The target is a DUF2267 domain-containing protein from Rubrobacteraceae, with the sequence: MNGERFVAEVKNLAEVDSNERAREAVRATLETLGERLAGNEPSNLAAQLPPEVAPFVEGEGGREAFAVEEFYGRVARKEGVDEEEAVKHARAVATVLQTAVTGGELGDVRSQLGKGYGELFGQPGSSA

The starting design is a 76-residue minibinder: SLRARFAAERAERDARLAGMTTEEQVEHVREAALQRAREAQRLGPPGYSDPYWEDGQYLLGQLHGLKARAERERRQ

The two are predicted to dock like this:
């Protein structure tokens, strides 16, 4: 999947009104993901992303362990949107990401994030 | 039932995929997965969209298998 298509699919799922807004959602989500992942995972993930968005996941970020609620808060702050909108944007990006990467890489990423991140990837609420 | 409809769609899609290259199959299944994800999202939280989410997970698994096959074919 090329970068133009990646952004276009995020635009559709996030229901934003421009490619610029969609790119901001992609950037905010991937930067936050890079802050959450540790070891070689940012590099491994970036290697399977289009070159237009891959650098976002390899930012300067530390390897911080935070729950999905803080993930959404960071996305909201990076985009300048409220948290409800950030949740919608982050889930849209995560959905497109799942179609762009290998199953092995997706499994590695989700293993690091843990069970509490299932909702980010569209899983039914299994924690009830 | 939605599950019966989705099963019929899977069989029909598999028949069409048989005439495609692996790379074409990857693209075809990716589109189906994205469409199902859009439908599941529009129906709200997963509880009401369980058959859509289930079919979406099936399609993602199929997609990942096809991508792995395409990669192996490129290396050979």
């Amino acid at each position: 999947m090329n970068g133009e298509r990646f952004v276009a699919e995020v635009k559709n799922l996030a229901e934003v009104d421009s490619n610029e807004r969609a790119r901001e959602a992609v950037r905010a989500t991937l930067e936050t993901l890079g802050e959450r992942l540790a070891g070689n995972e940012p590099s491994n993930l970036a290697a399977q992303l289009p070159p237009e968005v891959a650098p976002f996941v390899e930012g300067e970020g530390g390897r911080e362990a935070f729950a999905v609620e803080e993930f959404y808060g960071r996305v909201a702050r990076k985009e300048g949107v409220d948290e409800e909108e950030a949740v919608k944007h982050a889930r849209a990006v995560a959905t497109v990401l799942q179609t762009a990467v290998t199953g092995g890489e997706l499994g590695d990423v989700r293993s690091q994030l843990g069970k509490g991140y299932g909702e980010l990837f569209g899983q039914p609420g299994s924690s009830a | 039932s939605l599950r019966a409809r989705f099963a019929a769609e899977r069989a029909e899609r598999d028949a069409r995929l048989a005439g495609m290259t692996t790379e074409e199959q990857v693209e075809h299944v990716r589109e189906a997965a994205l469409q199902r994800a859009r439908e599941a999202q529009r129906l709200g939280p997963p509880g009401y969209s369980d058959p859509y989410w289930e079919d979406g997970q099936y399609l993602l698994g199929q997609l990942h298998g096809l991508k792995a096959r395409a990669e192996r074919e490129r290396r050979q």

The site is a largely helical surface, which the binder meets with its second and third helices. On helix 2, binder Glu27 and Glu31 form salt bridges with target Arg5, and binder Arg38 pairs with target Glu9. Binder Arg30, Leu34, Leu60 and Leu63 gather around target Thr99. On helix 3, binder His64 and Lys67 hydrogen-bond to the nearby target backbone, while binder Trp53 lies against the target loop from Gly122 to Pro124.

All structures and outcomes here come from computation, not from measurement. Each trial mutates the best binder so far, called the baseline, and is judged against it.

In trial 1, p.His64Ser results in a loss of predicted affinity. The histidine hydrogen-bonds to the backbone of target Gln98 and rests against Thr102 and Gly103, whereas serine only grazes Gly103 and is probably too short to do the same work. Binder Trp53 and Lys67 also lose their hydrogen bonds to the target backbone. The mutation is discarded.

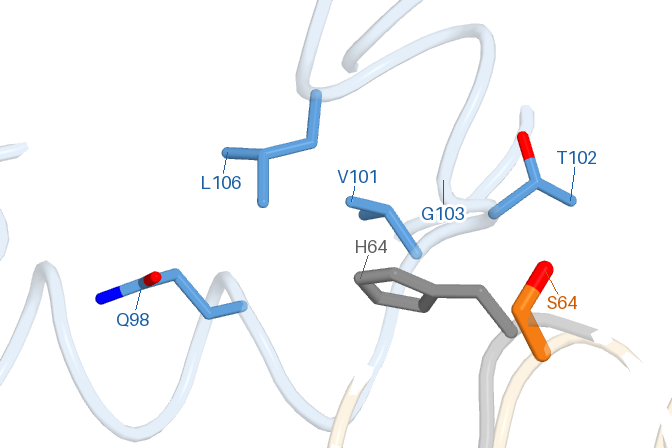
The p.His64Ser site, with the old side chain in gray, the new one in orange, and target residues including Gln98, Thr102 and Gly103 in blue. Each close-up shows one of several predicted models, with close polar atoms joined by dashes; the text follows the consensus of the predictions, so the two can differ.

Once p.His64Gln is made in trial 2, the modelled interaction is severely undermined. Glutamine lies against target Gly103 but keeps neither the Gln98 hydrogen bond nor the Thr102 contact, and binder Lys67 loses its bond to target Ala100. A flexible amide is apparently a poor substitute for the polar ring, so histidine stays.

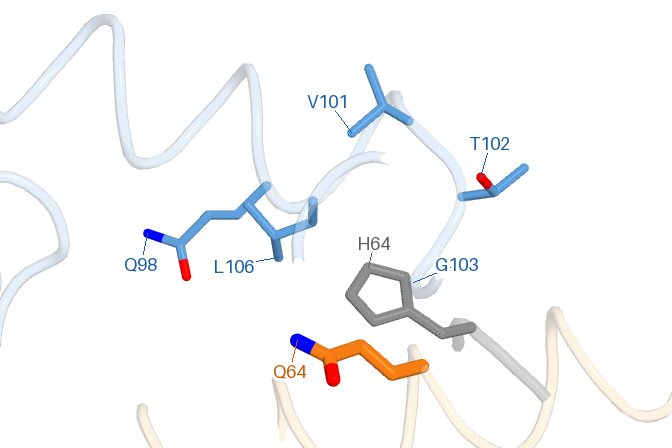
The p.His64Gln mutation beside target Gln98, Thr102 and Gly103.

Swapping in p.Gln41Tyr in trial 3 is expected to leave an about equally good binder. Glutamine contacts target Leu13 and hydrogen-bonds to its backbone. Tyrosine spreads across target Leu13, Arg91 and Ala92, bonding to the backbone of Arg91 and Ala92 and to Thr95. The contacts do not explain why this broader footprint brings no gain, and the mutation is not kept.

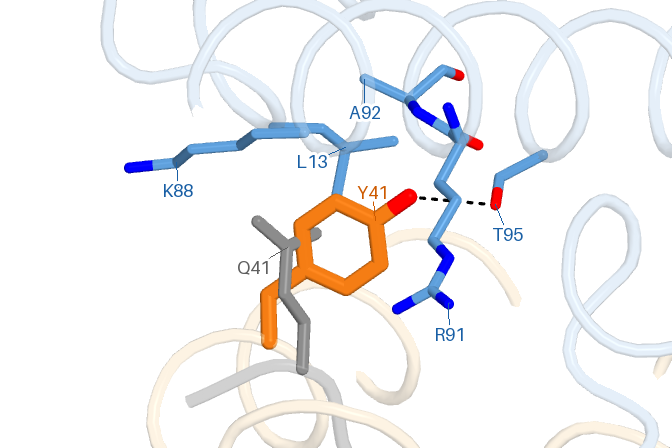
The p.Gln41Tyr mutation with target Leu13, Arg91, Ala92 and Thr95.

As a result of p.His64Phe in trial 4, much predicted affinity is lost. Phenylalanine reaches target Gly103, Leu106, Arg110 and Ser127, but its ring cannot hydrogen-bond to Gln98. Binder Trp53 also loses part of its hold on the target loop. An aromatic ring alone seems insufficient here, and the baseline stands.

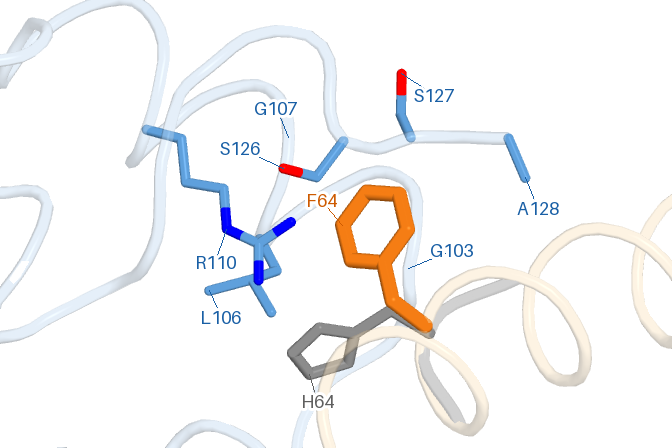
The p.His64Phe mutation near target Gly103, Leu106, Arg110 and Ser127, with the old binder laid onto the new pose.

Once p.Leu34Trp + p.Leu63Thr is introduced in trial 5, the predicted interaction is greatly weakened. Both leucines rest against target Thr99 in the baseline, but the mutant cannot be placed reliably on the target. Bulky tryptophan may crowd the interface, or the smaller threonine may leave a gap. Their effects cannot be separated, and both are dropped.

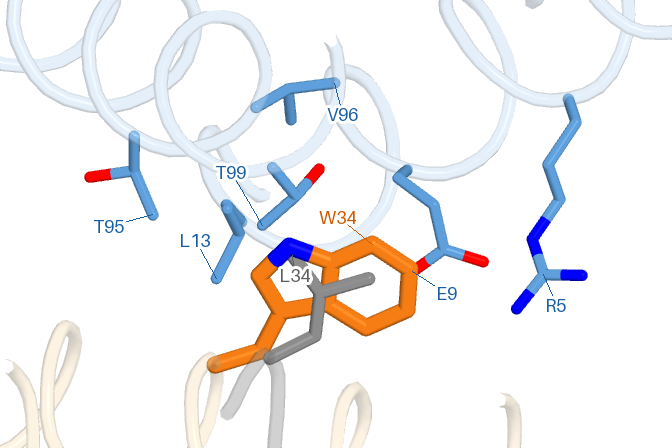
The p.Leu34Trp mutation among target Glu9, Leu13, Val96 and Thr99.

Swapping in p.Glu27Leu in trial 6 is predicted to leave a weaker binder. Glutamate forms a salt bridge with target Arg5, while uncharged leucine finds no lasting partner. Binder Gln41 also loses its hydrogen bond to target Leu13. The missing charge pair is the likely cost, and glutamate is retained.

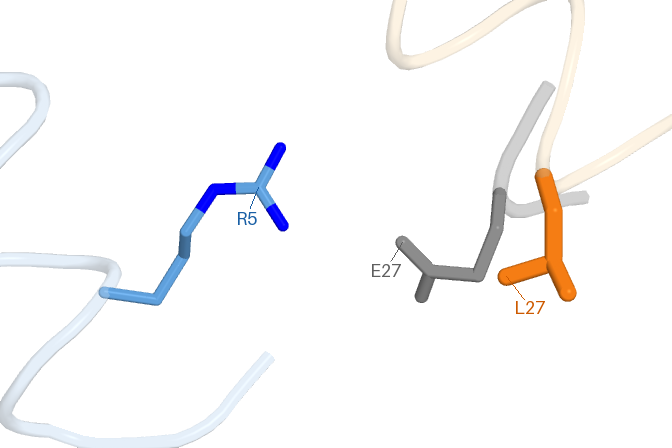
The p.Glu27Leu mutation and target Arg5.

As a result of p.Leu63Glu in trial 7, computed affinity falls. Glutamate still touches target Thr99, but the binder shifts, perhaps because a carboxylate is costly to shield from water. Binder Gln41 gains a backbone bond to target Lys88, and binder Pro46 meets target Val87 and Arg91. In exchange, binder Glu27 loses its salt bridge, and binder Arg30 loses its contact with target Met1 and its bond to Thr99. Leucine stays.

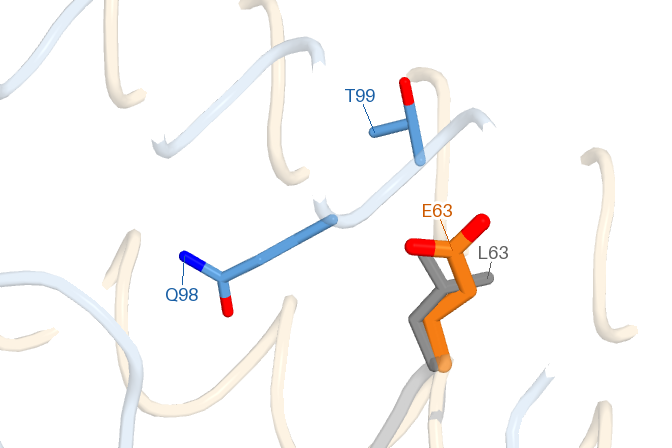
The p.Leu63Glu mutation near target Gln98 and Thr99, with the old binder superimposed on the new pose.

Once p.His64Ile is made in trial 8, the modelled interaction is undermined. Isoleucine contacts target Gly103 and Leu106 but has no polar group to offer the Gln98 backbone. The binder moves, bringing its Trp53 against target Arg91 while separating its Glu27 and Arg30 from target Arg5 and Met1, respectively. The new packing apparently does not repay these losses, and the baseline is unchanged.

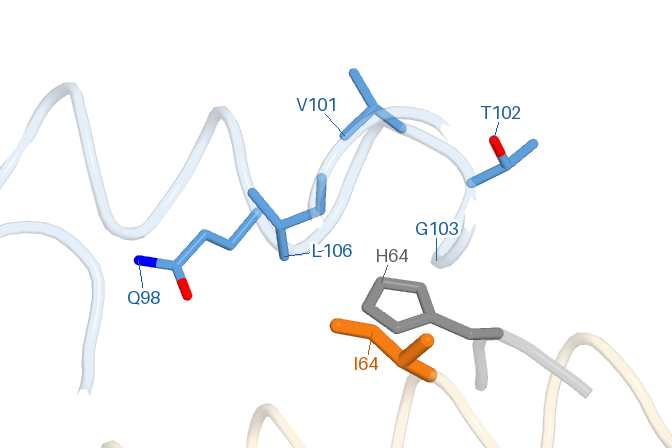
The p.His64Ile mutation with target Gln98, Gly103 and Leu106.

Swapping in p.Leu34Met in trial 9 is expected to give a weaker binder. Leucine lies against target Glu9 and Thr99, whereas methionine keeps Glu9 but trades Thr99 for Leu13. Binder Trp53 also loses its bond to target Gly122 and its contact with Gln123. Reaching Thr99 may matter more than simply being hydrophobic, and the mutation is set aside.

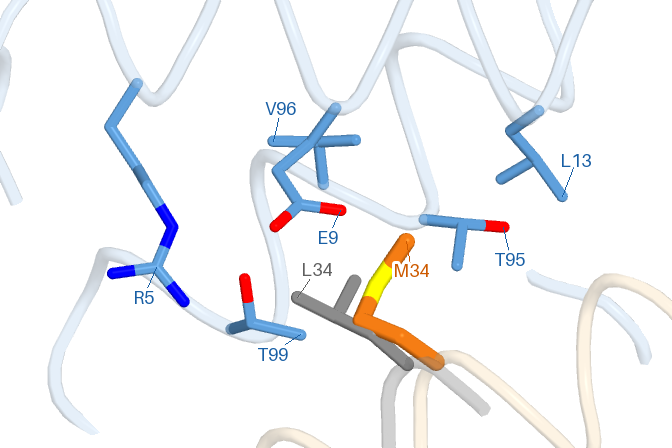
The p.Leu34Met mutation among target Glu9, Leu13 and Thr99.

In trial 10, p.His64Thr results in a large loss of predicted affinity. No dependable arrangement of the complex emerges, so there are no new contacts to interpret. A short, branched side chain plausibly cannot reproduce histidine's fit against target Gln98, Thr102 and Gly103. The starting design remains the baseline.

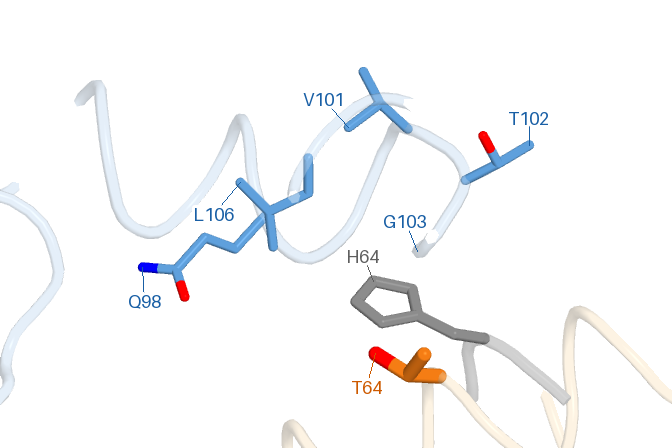
The p.His64Thr mutation shown with target Gln98, Thr102 and Gly103.

Once p.Leu34Phe + p.Lys67Gln is made in trial 11, the predicted interaction is preserved at about the baseline level. Phenylalanine retains the contacts with target Glu9 and Thr99 and adds Val96. Lysine bonds to the backbone of target Ala100 and leans on Val101, while glutamine bonds to the backbone of Thr99 instead. The mutations may each be neutral or may cancel, and neither is carried forward.

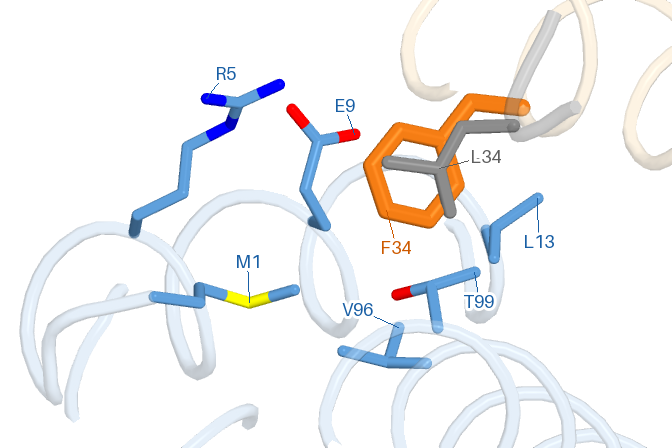
The p.Leu34Phe mutation with target Glu9, Val96 and Thr99.

Swapping in p.Lys67Arg in trial 12 leaves a weaker predicted binder. Arginine keeps lysine's contacts and adds a hydrogen bond to the backbone of target Val101, while binder Trp53 loses its bond to target Gly122. These contacts give no clear explanation, although a bulky charged group may be a poor match for this uncharged patch. Arginine is not adopted.

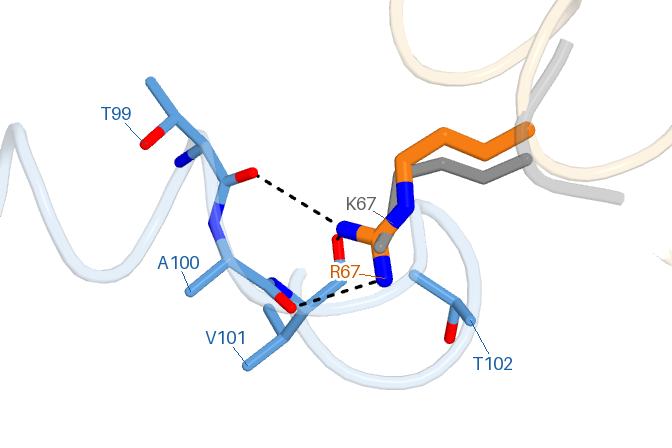
The p.Lys67Arg mutation beside target Ala100 and Val101.

As a result of p.Asp50Pro in trial 13, predicted affinity is gained. Aspartate only brushes target Pro124, proline makes no persistent contact, and binder Trp53 loses its bond to target Gly122, so the contacts do not account for the gain. Position 50 lies early in helix 3, where proline's restricted backbone may help to hold the binder in shape. This design becomes the baseline.

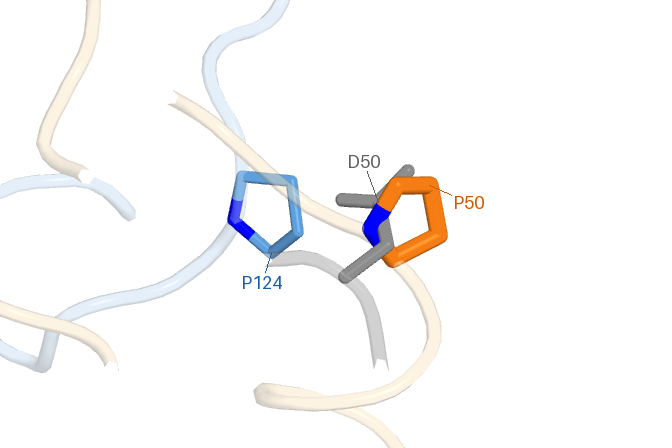
The p.Asp50Pro mutation and target Pro124.

Once p.Lys67Met is made in trial 14, the modelled interaction is strengthened. Lysine's hydrogen bond to the backbone of target Ala100 gives way to methionine packing against Ala100 and Val101. Taken with the arginine result, this suggests that these nonpolar residues suit a flexible hydrophobic partner better than a charged one. Met67 joins Pro50 in the baseline.

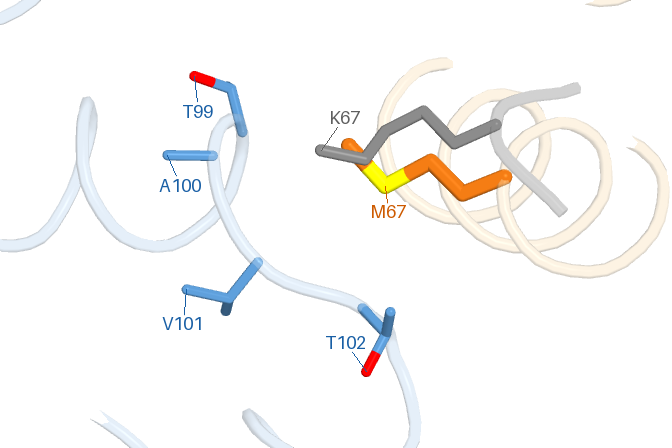
The p.Lys67Met mutation beside target Ala100, Val101 and Thr102.

Swapping in p.Leu63Arg in trial 15 is predicted to leave a far weaker binder. Arginine keeps the contact with target Thr99 and adds backbone bonds to Gln98, Thr99 and Val101. However, binder His64 loses its own bond to target Gln98, and binder Met67 and Pro46 come away from target Val101 and Arg91, respectively. As with glutamate, a charge here seems to disturb more than it contributes. The mutation is rejected.

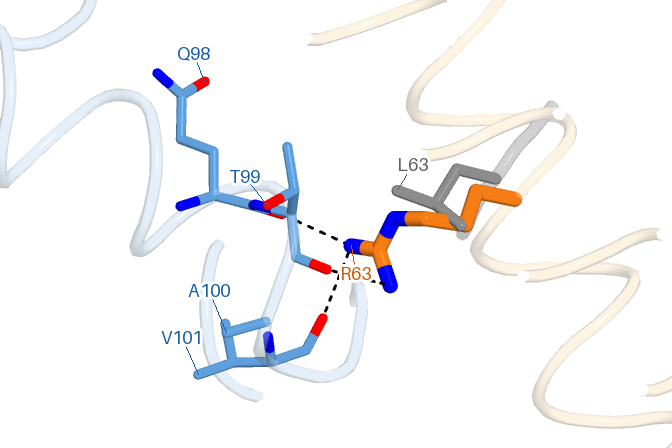
The p.Leu63Arg mutation with target Gln98, Thr99, Ala100 and Val101.

As a result of p.Gln41Phe + p.Pro46Ser in trial 16, computed affinity rises. Phenylalanine replaces glutamine's backbone bond to target Leu13 with packing across Leu13, Arg91 and Ala92. In the binder's loop, serine gives up proline's contacts with target Arg91 and Gly122, and binder Tyr48 now meets Gly122. The ring may cover nonpolar surface while the freer loop settles differently, but neither mutation is tested alone. Both enter the baseline.

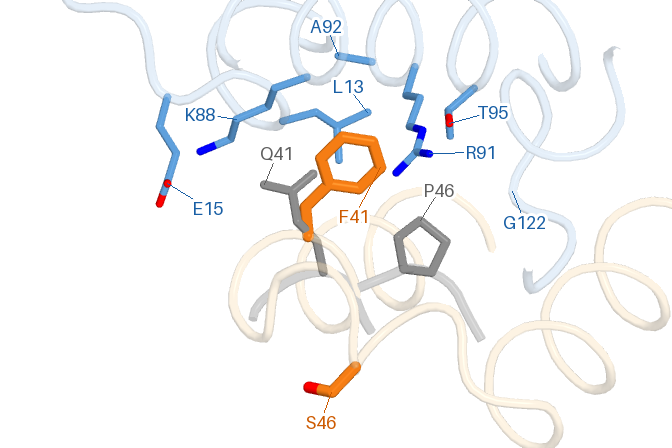
The p.Gln41Phe + p.Pro46Ser mutations with target Leu13, Arg91, Ala92 and Gly122.

Once p.Gly65Ala is made in trial 17, the predicted interaction is essentially preserved. Neither residue at this helix 3 position makes sustained contact with the target. Alanine generally favors a helix more than glycine does, but no benefit shows here, and glycine stays.

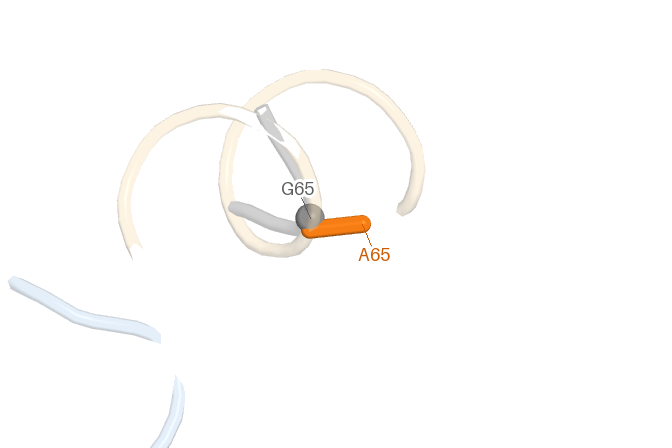
The p.Gly65Ala mutation, with no target residue near enough to be drawn.

Swapping in p.Glu27Asp + p.Leu63Phe in trial 18 is expected to leave a weaker binder. Aspartate keeps the charge but loses the salt bridge to target Arg5, presumably because it is shorter. Phenylalanine contacts target Thr99 as leucine does, yet binder Leu60 loses its own contact there, possibly through crowding. Either mutation could be responsible, and neither is kept.

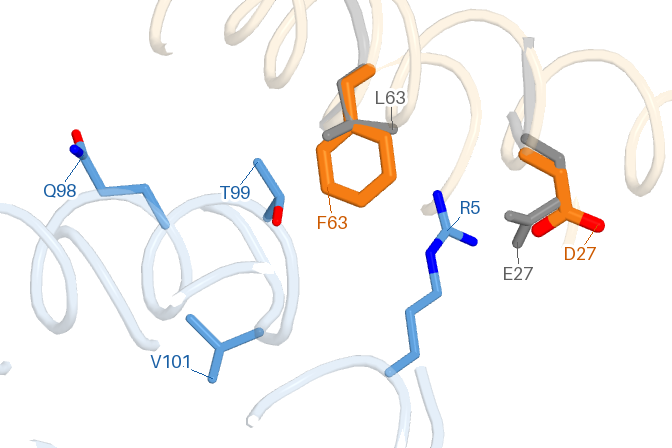
The p.Glu27Asp + p.Leu63Phe mutations with target Arg5, Gln98, Thr99 and Val101.

The best design overall carries p.Gln41Phe + p.Pro46Ser + p.Asp50Pro + p.Lys67Met. Its interface is modelled with confidence, and it is predicted to bind far better than the starting design.

Its sequence is: SLRARFAAERAERDARLAGMTTEEQVEHVREAALQRAREAFRLGPSGYSPPYWEDGQYLLGQLHGLMARAERERRQ

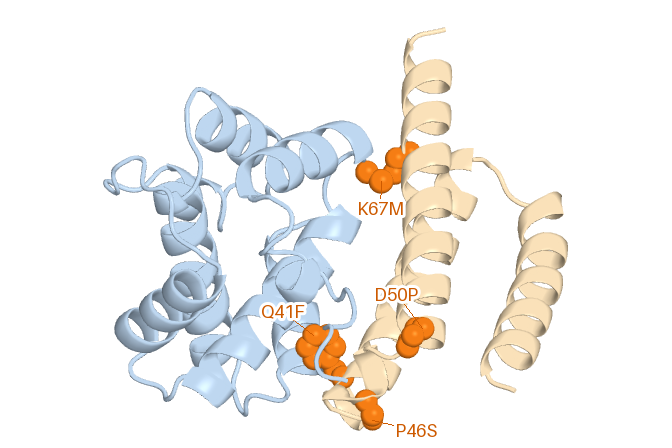
The whole final complex, with the target in pale blue, the binder in pale orange and the side chains that differ from the start as orange spheres.

Against this target, the predictions favor a binder that surrounds target Thr99 with moderately sized nonpolar side chains, here Leu34, Leu60 and Leu63, with Arg30 bonding to the target backbone alongside. They favor histidine at binder position 64 over every replacement tried. In the final model it bonds to the backbone of target Gln98 and Val101 while resting on Thr102 and Gly103. Along helix 2, they favor a glutamate at position 27 that can reach target Arg5. The salt bridges of binder Glu31 and Arg38 persist too, although no trial tests them.

Toward the edges, the predictions favor proline at binder position 50 and methionine at 67, which ends up against target Thr102. They also favor binder Phe41 together with Ser46, a combination that sets a nonpolar ring on target Leu13, Arg91 and Ala92 while binder Tyr48 and Trp53 cover the target loop around Gly122. They disfavor a charge at binder position 63, methionine at 34 and arginine at 67, and they give no reason to pursue extra hydrogen bonds at the expense of the surrounding fit.